Reading side-chain swaps in a nanobody against ribonuclease VapC

The target is ribonuclease VapC: MNYLLDTNVISELVAEQPSQKVVEWIDTLTDERIYLSAITIGELKKGIEKLPASQRKELLREWLTEELLIRFAGRILSIDTAVMLTWGQLTATLEQRGRKLPAMNSLIVALALQGGFTLVTRNAADFRDTGVTVLNPWL

The starting nanobody, numbered sequentially like the target: EVQLVESGGGLVQPGRSLTLSCAASGFTSFSGAYGWYRQAPGKQRELVAAIIVKRTDYADSVKGRFTISRDNAKNSIYLQMNSLRPEDTALYYCAASRLGGDPPYWGQGTQVTVSS

Predicted starting complex, target first:
């Protein structure tokens, strides 16, 4: 089983006091099972840059480039044409049912559907009825 | 499960060098705090060197002689020990923790003995 991590999982794992359930869950996995999206990389960079100046901000900047990107090279999913065709089908279907997801959420679902990933997130309810398999490691 | 395995210890003469290695397994890449500790007989375990991402810190007794480094691709941590002295004799432990300040994971240790 391969997992695509939503940004909130990564944010939890680097937080000063992470949930032990999330920590224990990730520790059962090997790196080759874990995928990230380019969306998550962008969201992490944005979140880090919004922090006030501090040693922790600088540490997180370095962590992103020197740890995360190096360890996950080859396992960071890009938004390409195939993903966007899946996204178009997904969003058309959802909107015909009167449902509209935020753009970042629908893109993450499209990535997960295209690659056959289980989406890992704290916010499983946000992804109900999209056709993606969801796991909440906080529970 | 997370495991840390130290290697590279041994018996060496004063003034010589050793490189200690620590390989982590089962530990995913979501942490960035690593350290080398040592414990001489009858003494408390003490921090020797720490690395958090690229930032290093050293005990005063080893500054200028020891260098900690990390190979992210191999999930490995190293301690280069130069100009070894008899007082460096100890059991050396590798430690790893998450950036969130979790209690560290410990290895079983590797013995370094510096004597004539």
């Amino acid at each position: 089983m391969n997992y695509l991590l939503d940004t909130n999982v990564i944010s939890e794992l680097v937080a000063e006091q992470p949930s032990q359930k999330v920590v224990e869950w990730i520790d059962t996995l090997t790196d080759e099972r874990i995928y990230l999206s380019a969306i998550t990389i962008g969201e992490l960079k944005k979140g880090i840059e919004k922090l006030p100046a501090s040693q922790r901000k600088e540490l997180l900047r370095e962590w992103l480039t020197e740890e995360l990107l190096i360890r996950f090279a080859g396992r960071i999913l890009s938004i390409d044409t195939a993903v966007m065709l899946t996204w178009g089908q997904l969003t058309a279907t959802l909107e015909q049912r009167g449902r509209k997801l935020p753009a970042m959420n629908s893109l993450i679902v499209a990535l997960a559907l295209q690659g056959g990933f289980t989406l890992v997130t704290r916010n499983a309810a946000d992804f109900r009825d999209t056709g993606v398999t969801v796991l909440n490691p906080w529970l | 499960e997370v495991q840390l395995v130290e290697s590279g210890g041994g018996l060496v003469q004063p003034g010589r060098s050793l490189t200690l290695s620590c390989a982590a397994s089962g530990f995913t890449s979501f942490s960035g705090a690593y350290g080398w500790y040592r414990q001489a007989p009858g003494k408390q375990r003490e921090l020797v060197a720490a690395i958090i991402v690229k930032r290093t810190d050293y005990a005063d007794s080893v500054k200028g002689r020891f260098t900690i480094s990390r190979d992210n691709a191999k999930n490995s941590i190293y301690l280069q020990m130069n100009s070894l002295r008899p007082e460096d004799t100890a059991l050396y432990y590798c430690a790893a923790s998450r950036l969130g300040g979790d209690p560290p994971y410990w290895g079983q240790g590797t013995q370094v003995t510096v004597s004539s």

Every structure and every effect of a sequence change described here is computed, not measured.

Problem 1. The swap is S to L at position 29, in the binder's CDR1 loop, where S29 only grazes target D31 and R71. Would this variant be preferred over the parent, meaning the best design so far?

Solution. No, neither is predicted to bind better, and the starting design remains the parent. L29 rests against target R71 and F72, but that added contact seems to bring no net benefit.

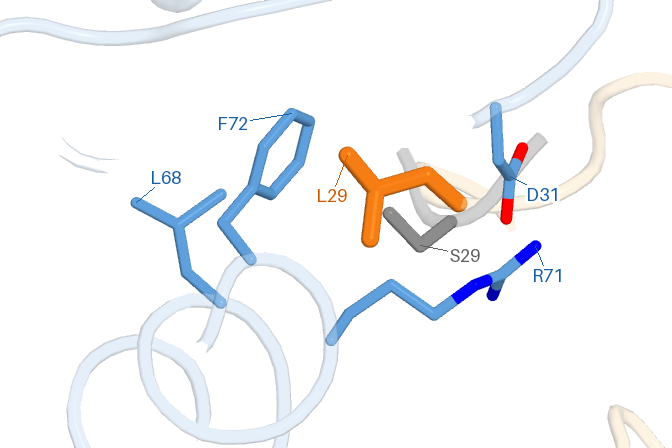
S to L at binder position 29, with the old side chain gray, the new one orange, and target D31, L68, R71 and F72 blue. Throughout, dashed lines are the polar contacts of just the one model drawn; the text counts only contacts that most of the models share.

Problem 2. Binder V53, in CDR2, sits against target L59, E62, W63 and E66. Were the binder to carry V to L at position 53, how would it fare?

Solution. Likely worse than the parent, so V53 stays. The variant cannot be placed reliably on the target. Leucine is longer than valine and branches farther from the backbone, a shape that may fit poorly here.

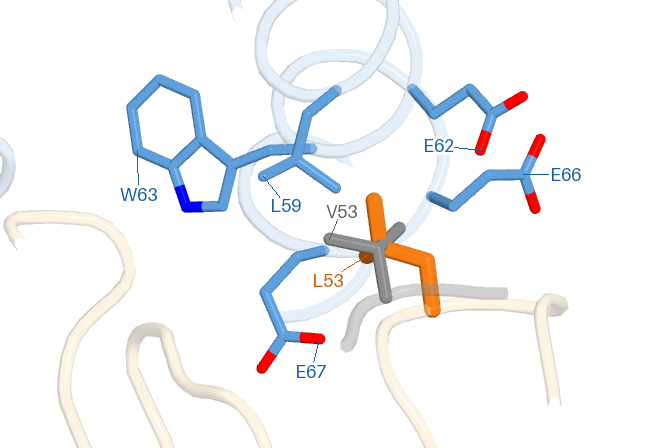
V to L at position 53, near target L59, E62, W63 and E66.

Problem 3. This variant combines V to W at position 53 with G to K at position 101. Binder V53 touches target L59, E62, W63 and E66, while G101, in CDR3, brushes target E16. Does binding survive intact?

Solution. No, it is predicted to weaken, and both swaps are dropped. No dependable binding arrangement emerges. Tryptophan may be too bulky, or the loop may miss the flexibility of glycine; the two effects cannot be separated.

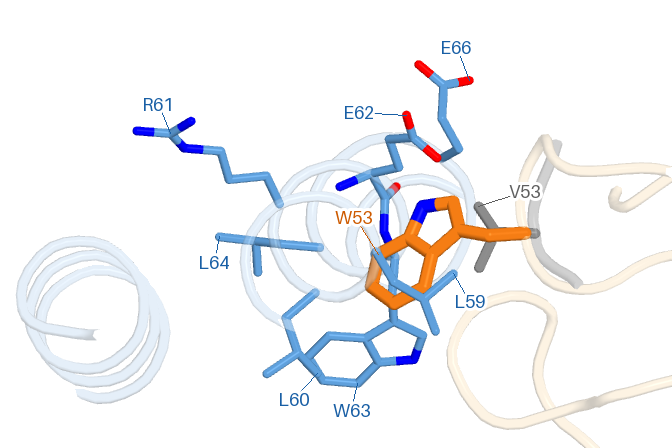
V to W at position 53, overlaid on the parent's pose beside target L59, E62, W63 and E66.

Problem 4. Binder V53 has acidic target neighbours, E62 and E66, as well as hydrophobic L59 and W63. If V to R at position 53 were made, would binding suffer?

Solution. Yes, predicted binding suffers badly, and the parent stands. The variant's placement is uncertain. Nearby acids could in principle pair with arginine, but its long, charged side chain probably cannot settle where the compact valine sits.

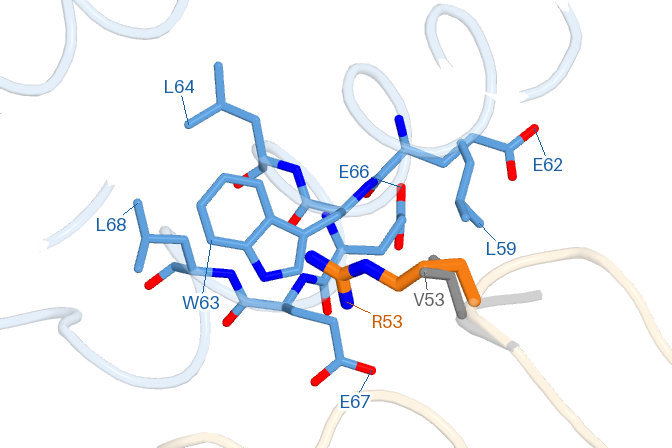
V to R at position 53, overlaid on the parent's pose beside target L59, E62, W63, E66 and E67.

Problem 5. Consider V to I at position 53, replacing the same valine against target L59, E62, W63 and E66. Does this variant bind more tightly or more loosely than the parent?

Solution. Neither; it is expected to bind about as well, and V53 is kept. I53 trades target L59 for E67. Elsewhere, binder S29 gains a hydrogen bond to target D31 and contact with F72, and the backbone of binder N72 bonds to target R71. Isoleucine, like valine, branches right beside the backbone, which may explain why it is tolerated and leucine is not.

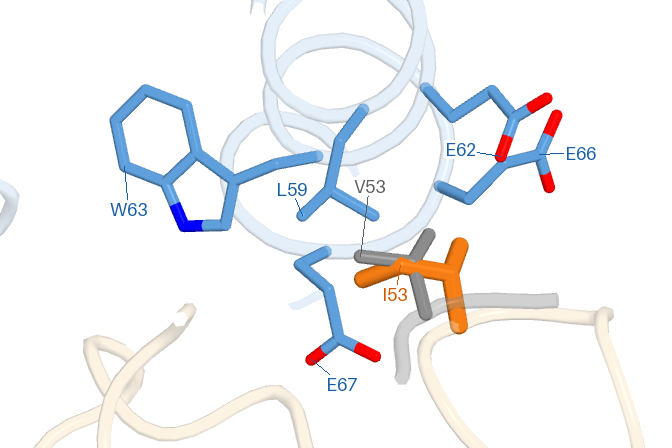
V to I at position 53, with target L59, E62, W63, E66 and E67.

Problem 6. Binder R98, in CDR3, leans on target V23. Would a variant with R to H at position 98 be preferred over the parent?

Solution. No, the two are predicted to be about level, so the parent is unchanged. H98 also touches target V23, and binder L99 picks up target L59. Exchanging one polar side chain for another probably does little for this hydrophobic spot.

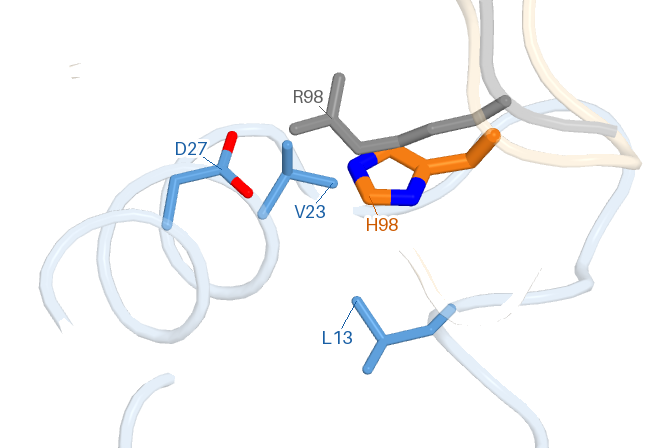
R to H at position 98, near target L13, V23 and D27.

Problem 7. Binder G100, in CDR3, makes only faint contact with target A15, E16 and Q17. Were the binder to carry G to F at position 100, how would it fare?

Solution. Better, by prediction, and this variant becomes the parent. F100 lies against target E16, R56, L59 and L60. In the binder's CDR1, S29 and the T28 backbone gain hydrogen bonds to target D31, and S29 meets target F72. The new ring probably covers leucine surface that glycine, having no side chain, leaves exposed.

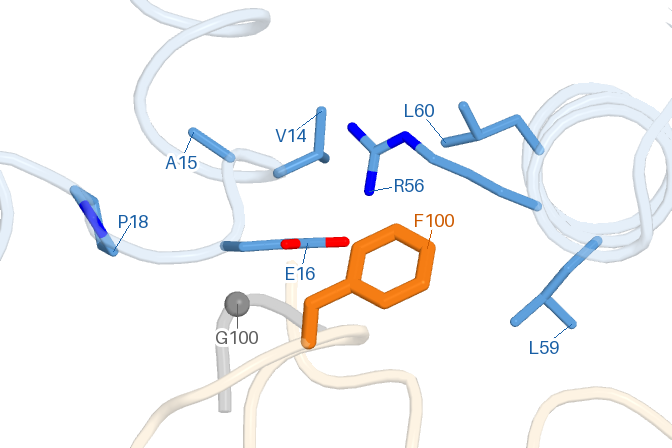
G to F at position 100, among target V14, E16, R56, L59 and L60.

Problem 8. The swaps are S to L at position 31 and R to Y at position 98. Binder S31 grazes target E67, while R98 now touches target P18 and V23 and hydrogen bonds to the L13 backbone. Does binding survive intact?

Solution. Yes, and it is predicted to improve, so both swaps enter the parent. L31 still scarcely reaches target E67, whereas Y98 presses on target L13 and V23. Binder N72 loses its contacts with target E66 and R71. An aromatic ring on hydrophobic side chains is a plausible source of the gain, though this variant alone cannot assign the credit.

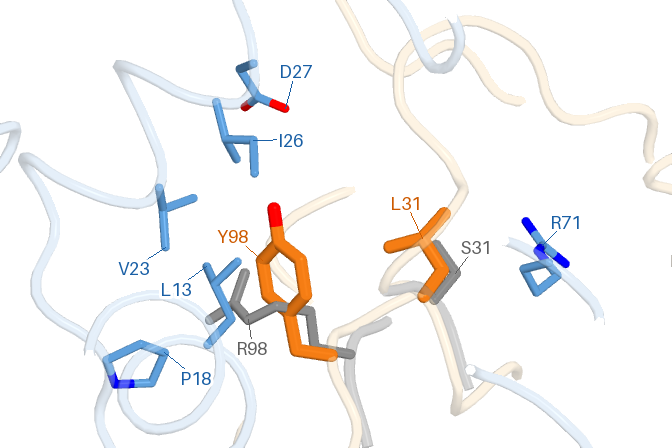
R to Y at position 98 and S to L at position 31, with target L13, P18, V23 and R71.

Problem 9. Binder L99, in CDR3, nestles against target L59, L60 and W63. If L to W at position 99 were made, would binding suffer?

Solution. Yes, modelled binding falls sharply, and L99 stays. There is no trustworthy pose from which to read new contacts. Leucine probably fills this hydrophobic space already, leaving too little room for tryptophan's rigid double ring.

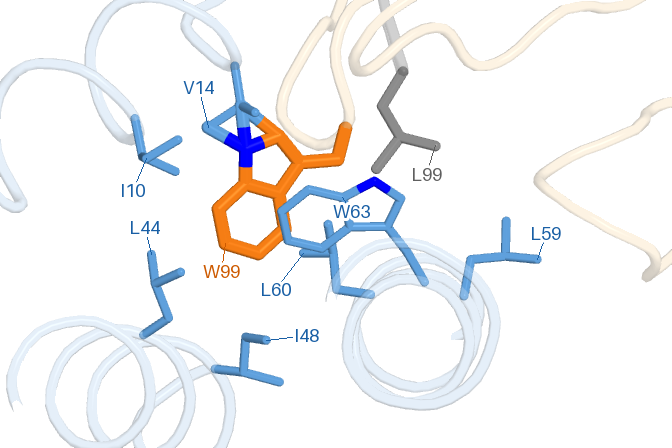
L to W at position 99, among target I10, V14, L59, L60 and W63.

Problem 10. In the current parent, binder V53 touches target L59, E62, W63 and E67. With V to R at position 53 in this setting, is binding tighter or looser?

Solution. Much looser, according to the prediction, so V53 remains. Again the variant has no reliable placement. The gains made elsewhere apparently cannot offset a long, charged side chain here.

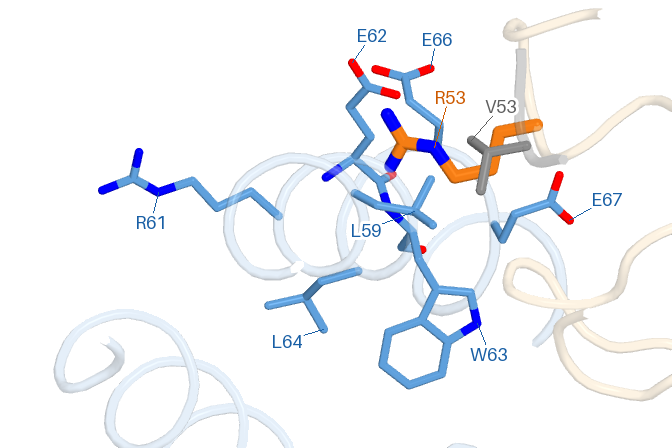
V to R at position 53, overlaid on the parent's pose near target L59, E62, W63 and E67.

Problem 11. Binder S29 now hydrogen bonds to target D31 and R75 and touches F72. Would a variant with S to Y at position 29 be preferred over the parent?

Solution. Yes, it is predicted to bind better and becomes the parent. Y29 lies against target R71 and F72, and binder F27 gains contact with target L29, although the hydrogen bonds of binder S29 and some from T28 are lost. Broader packing may outweigh that loss. Still, leucine reaches the same target residues without benefit in an earlier parent, so these contacts are not a full explanation.

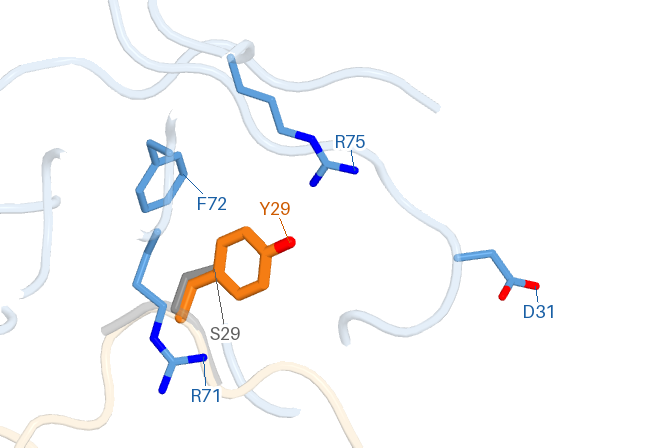
S to Y at position 29, beside target D31, R71, F72 and R75.

Problem 12. Binder Y98 rests on target L13 and V23. Were the binder to carry Y to R at position 98, restoring the original residue, how would it fare?

Solution. Likely far worse than the parent, which keeps Y98. R98 holds target V23 but not L13. Binder F30 loses target I26, binder K54 loses its salt bridge to target E66, and binder F100 shifts from target V14 to E16, while the binder's T28 backbone gains a bond to target R71. Because L31 is still present, this variant isolates the value of Y98, whose ring may both cover hydrophobic surface and steady the wider interface.

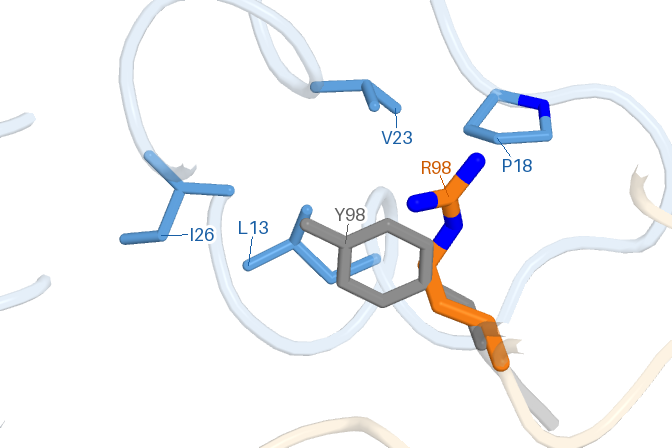
Y to R at position 98, near target L13, P18, V23 and I26.

Problem 13. This variant pairs F to H at position 30 with Y to F at position 105. Binder F30, in CDR1, sits among target L5, I10, L13, I26, L68 and F72, while Y105, in CDR3, touches and hydrogen bonds to target D27. Does binding survive intact?

Solution. No, it is predicted to weaken greatly, and neither swap is kept. H30 retains only target L13, and F105 makes no lasting contact. Binder V53 and L99 both lose target L59, though V53 gains target E66. Polar histidine probably suits the oily pocket poorly, but the missing hydroxyl at position 105 may share the blame.

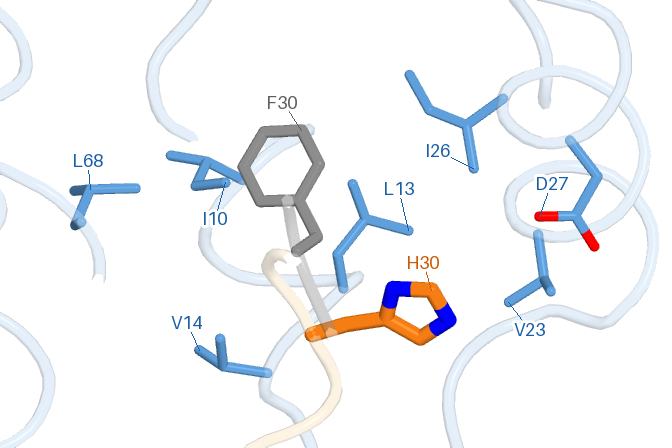
F to H at position 30, among target I10, L13, I26 and L68.

Problem 14. In CDR1, binder F27 lies against target I26, L29 and I34, and binder T28 hydrogen bonds to target R71. If F to I at position 27 and T to W at position 28 were made, would binding suffer?

Solution. Yes, it is expected to suffer, so the parent stands. I27 merely skims target D27, while W28 leans on target R71 and bonds to it through the backbone. Binder F30 loses target L5, and binder R70 is no longer close to the like charge of target R71. Losing the F27 ring's hydrophobic contacts may be the main cost, but neither swap is tested alone.

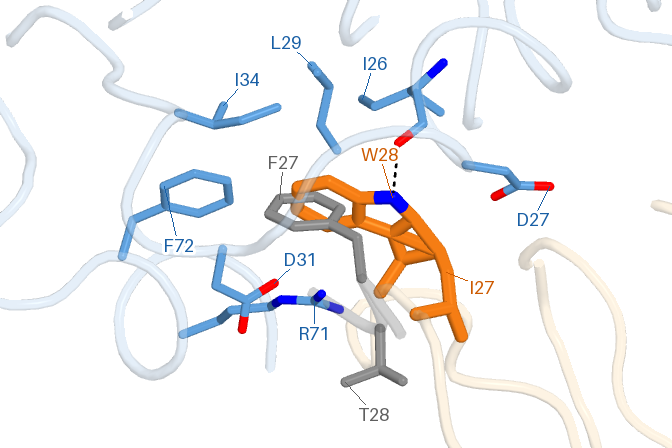
F to I at position 27 and T to W at position 28, with target I26, D27, L29, I34 and R71.

Problem 15. Binder G32, in CDR1, has no consistent contact with the target. Does a variant with G to A at position 32 bind more tightly or more loosely than the parent?

Solution. More tightly, by prediction, and it becomes the parent. A32 just reaches target W63. Binder Y34 gains a hydrogen bond to target R71, and the backbone of binder K54 gains one to target E62. So light a touch from alanine hardly explains the result; it may instead help by making the loop less flexible.

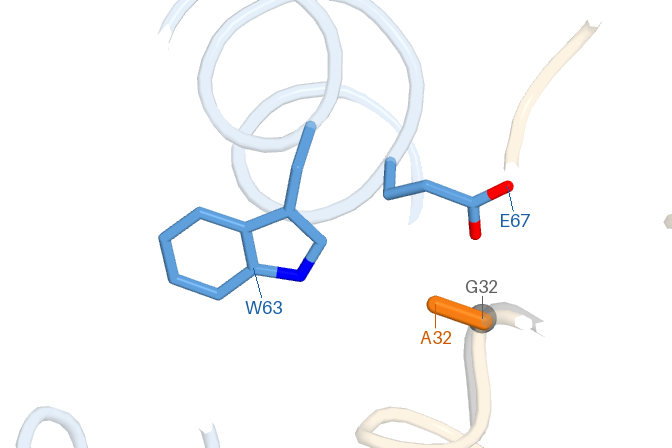
G to A at position 32, near target W63 and E67.

Problem 16. Binder Y29 touches target D31, R71 and F72. Would a variant with Y to P at position 29 be preferred over the parent?

Solution. No, neither is predicted to bind better, and Y29 stays. P29 keeps target D31 and F72 but gives up R71, and the new hydrogen bonds from binder Y34 and K54 disappear. An aromatic ring thus seems optional here, perhaps because proline's rigidity makes up for its smaller surface.

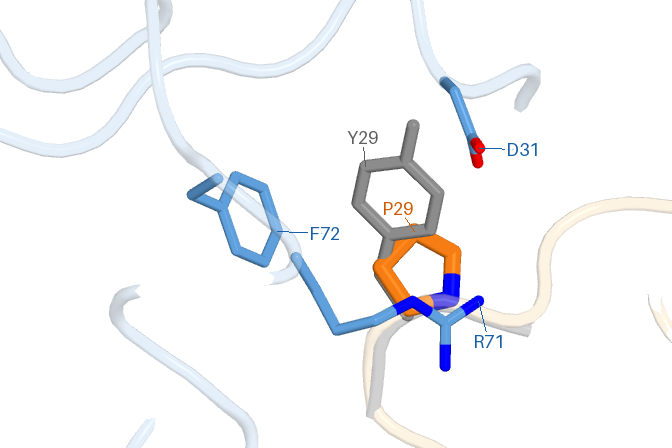
Y to P at position 29, beside target D31, R71 and F72.

The best design overall is the variant from Problem 15, predicted to bind far better than the start and modelled with a confident interface. It carries S to Y at position 29, S to L at position 31, G to A at position 32, R to Y at position 98 and G to F at position 100.

Its sequence is: EVQLVESGGGLVQPGRSLTLSCAASGFTYFLAAYGWYRQAPGKQRELVAAIIVKRTDYADSVKGRFTISRDNAKNSIYLQMNSLRPEDTALYYCAASYLFGDPPYWGQGTQVTVSS

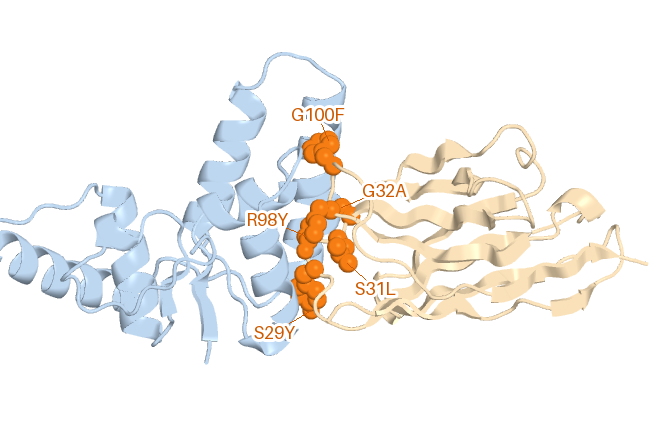
The whole final complex, with the target pale blue, the binder pale orange and the side chains that differ from the start as orange spheres.

The predictions favor a binder that covers VapC's hydrophobic helix surfaces with well-fitted side chains. Aromatic rings suit binder position 30, in the pocket around target I10, L13 and L68; position 27, beside target I26, L29 and I34; position 98, on target L13 and V23; and position 100, against target V14, L59 and L60. The evidence is most direct for Y98 and F100, since F27 and F30 are changed only alongside other residues. In CDR1, tyrosine and proline serve about equally at position 29, alanine is favored over glycine at 32, and L31 has no demonstrated benefit of its own. Salt bridges from binder R55 to target E62 and from binder R70 to target E67 accompany this packing, though their value is untested.

Around target W63, the predictions favor modest size: valine or isoleucine at binder position 53 and leucine at 99. They argue against leucine or arginine at 53, despite the nearby acids, against tryptophan at 99 and possibly 53, and against giving up the hydrophobic rings that appear to carry the interface.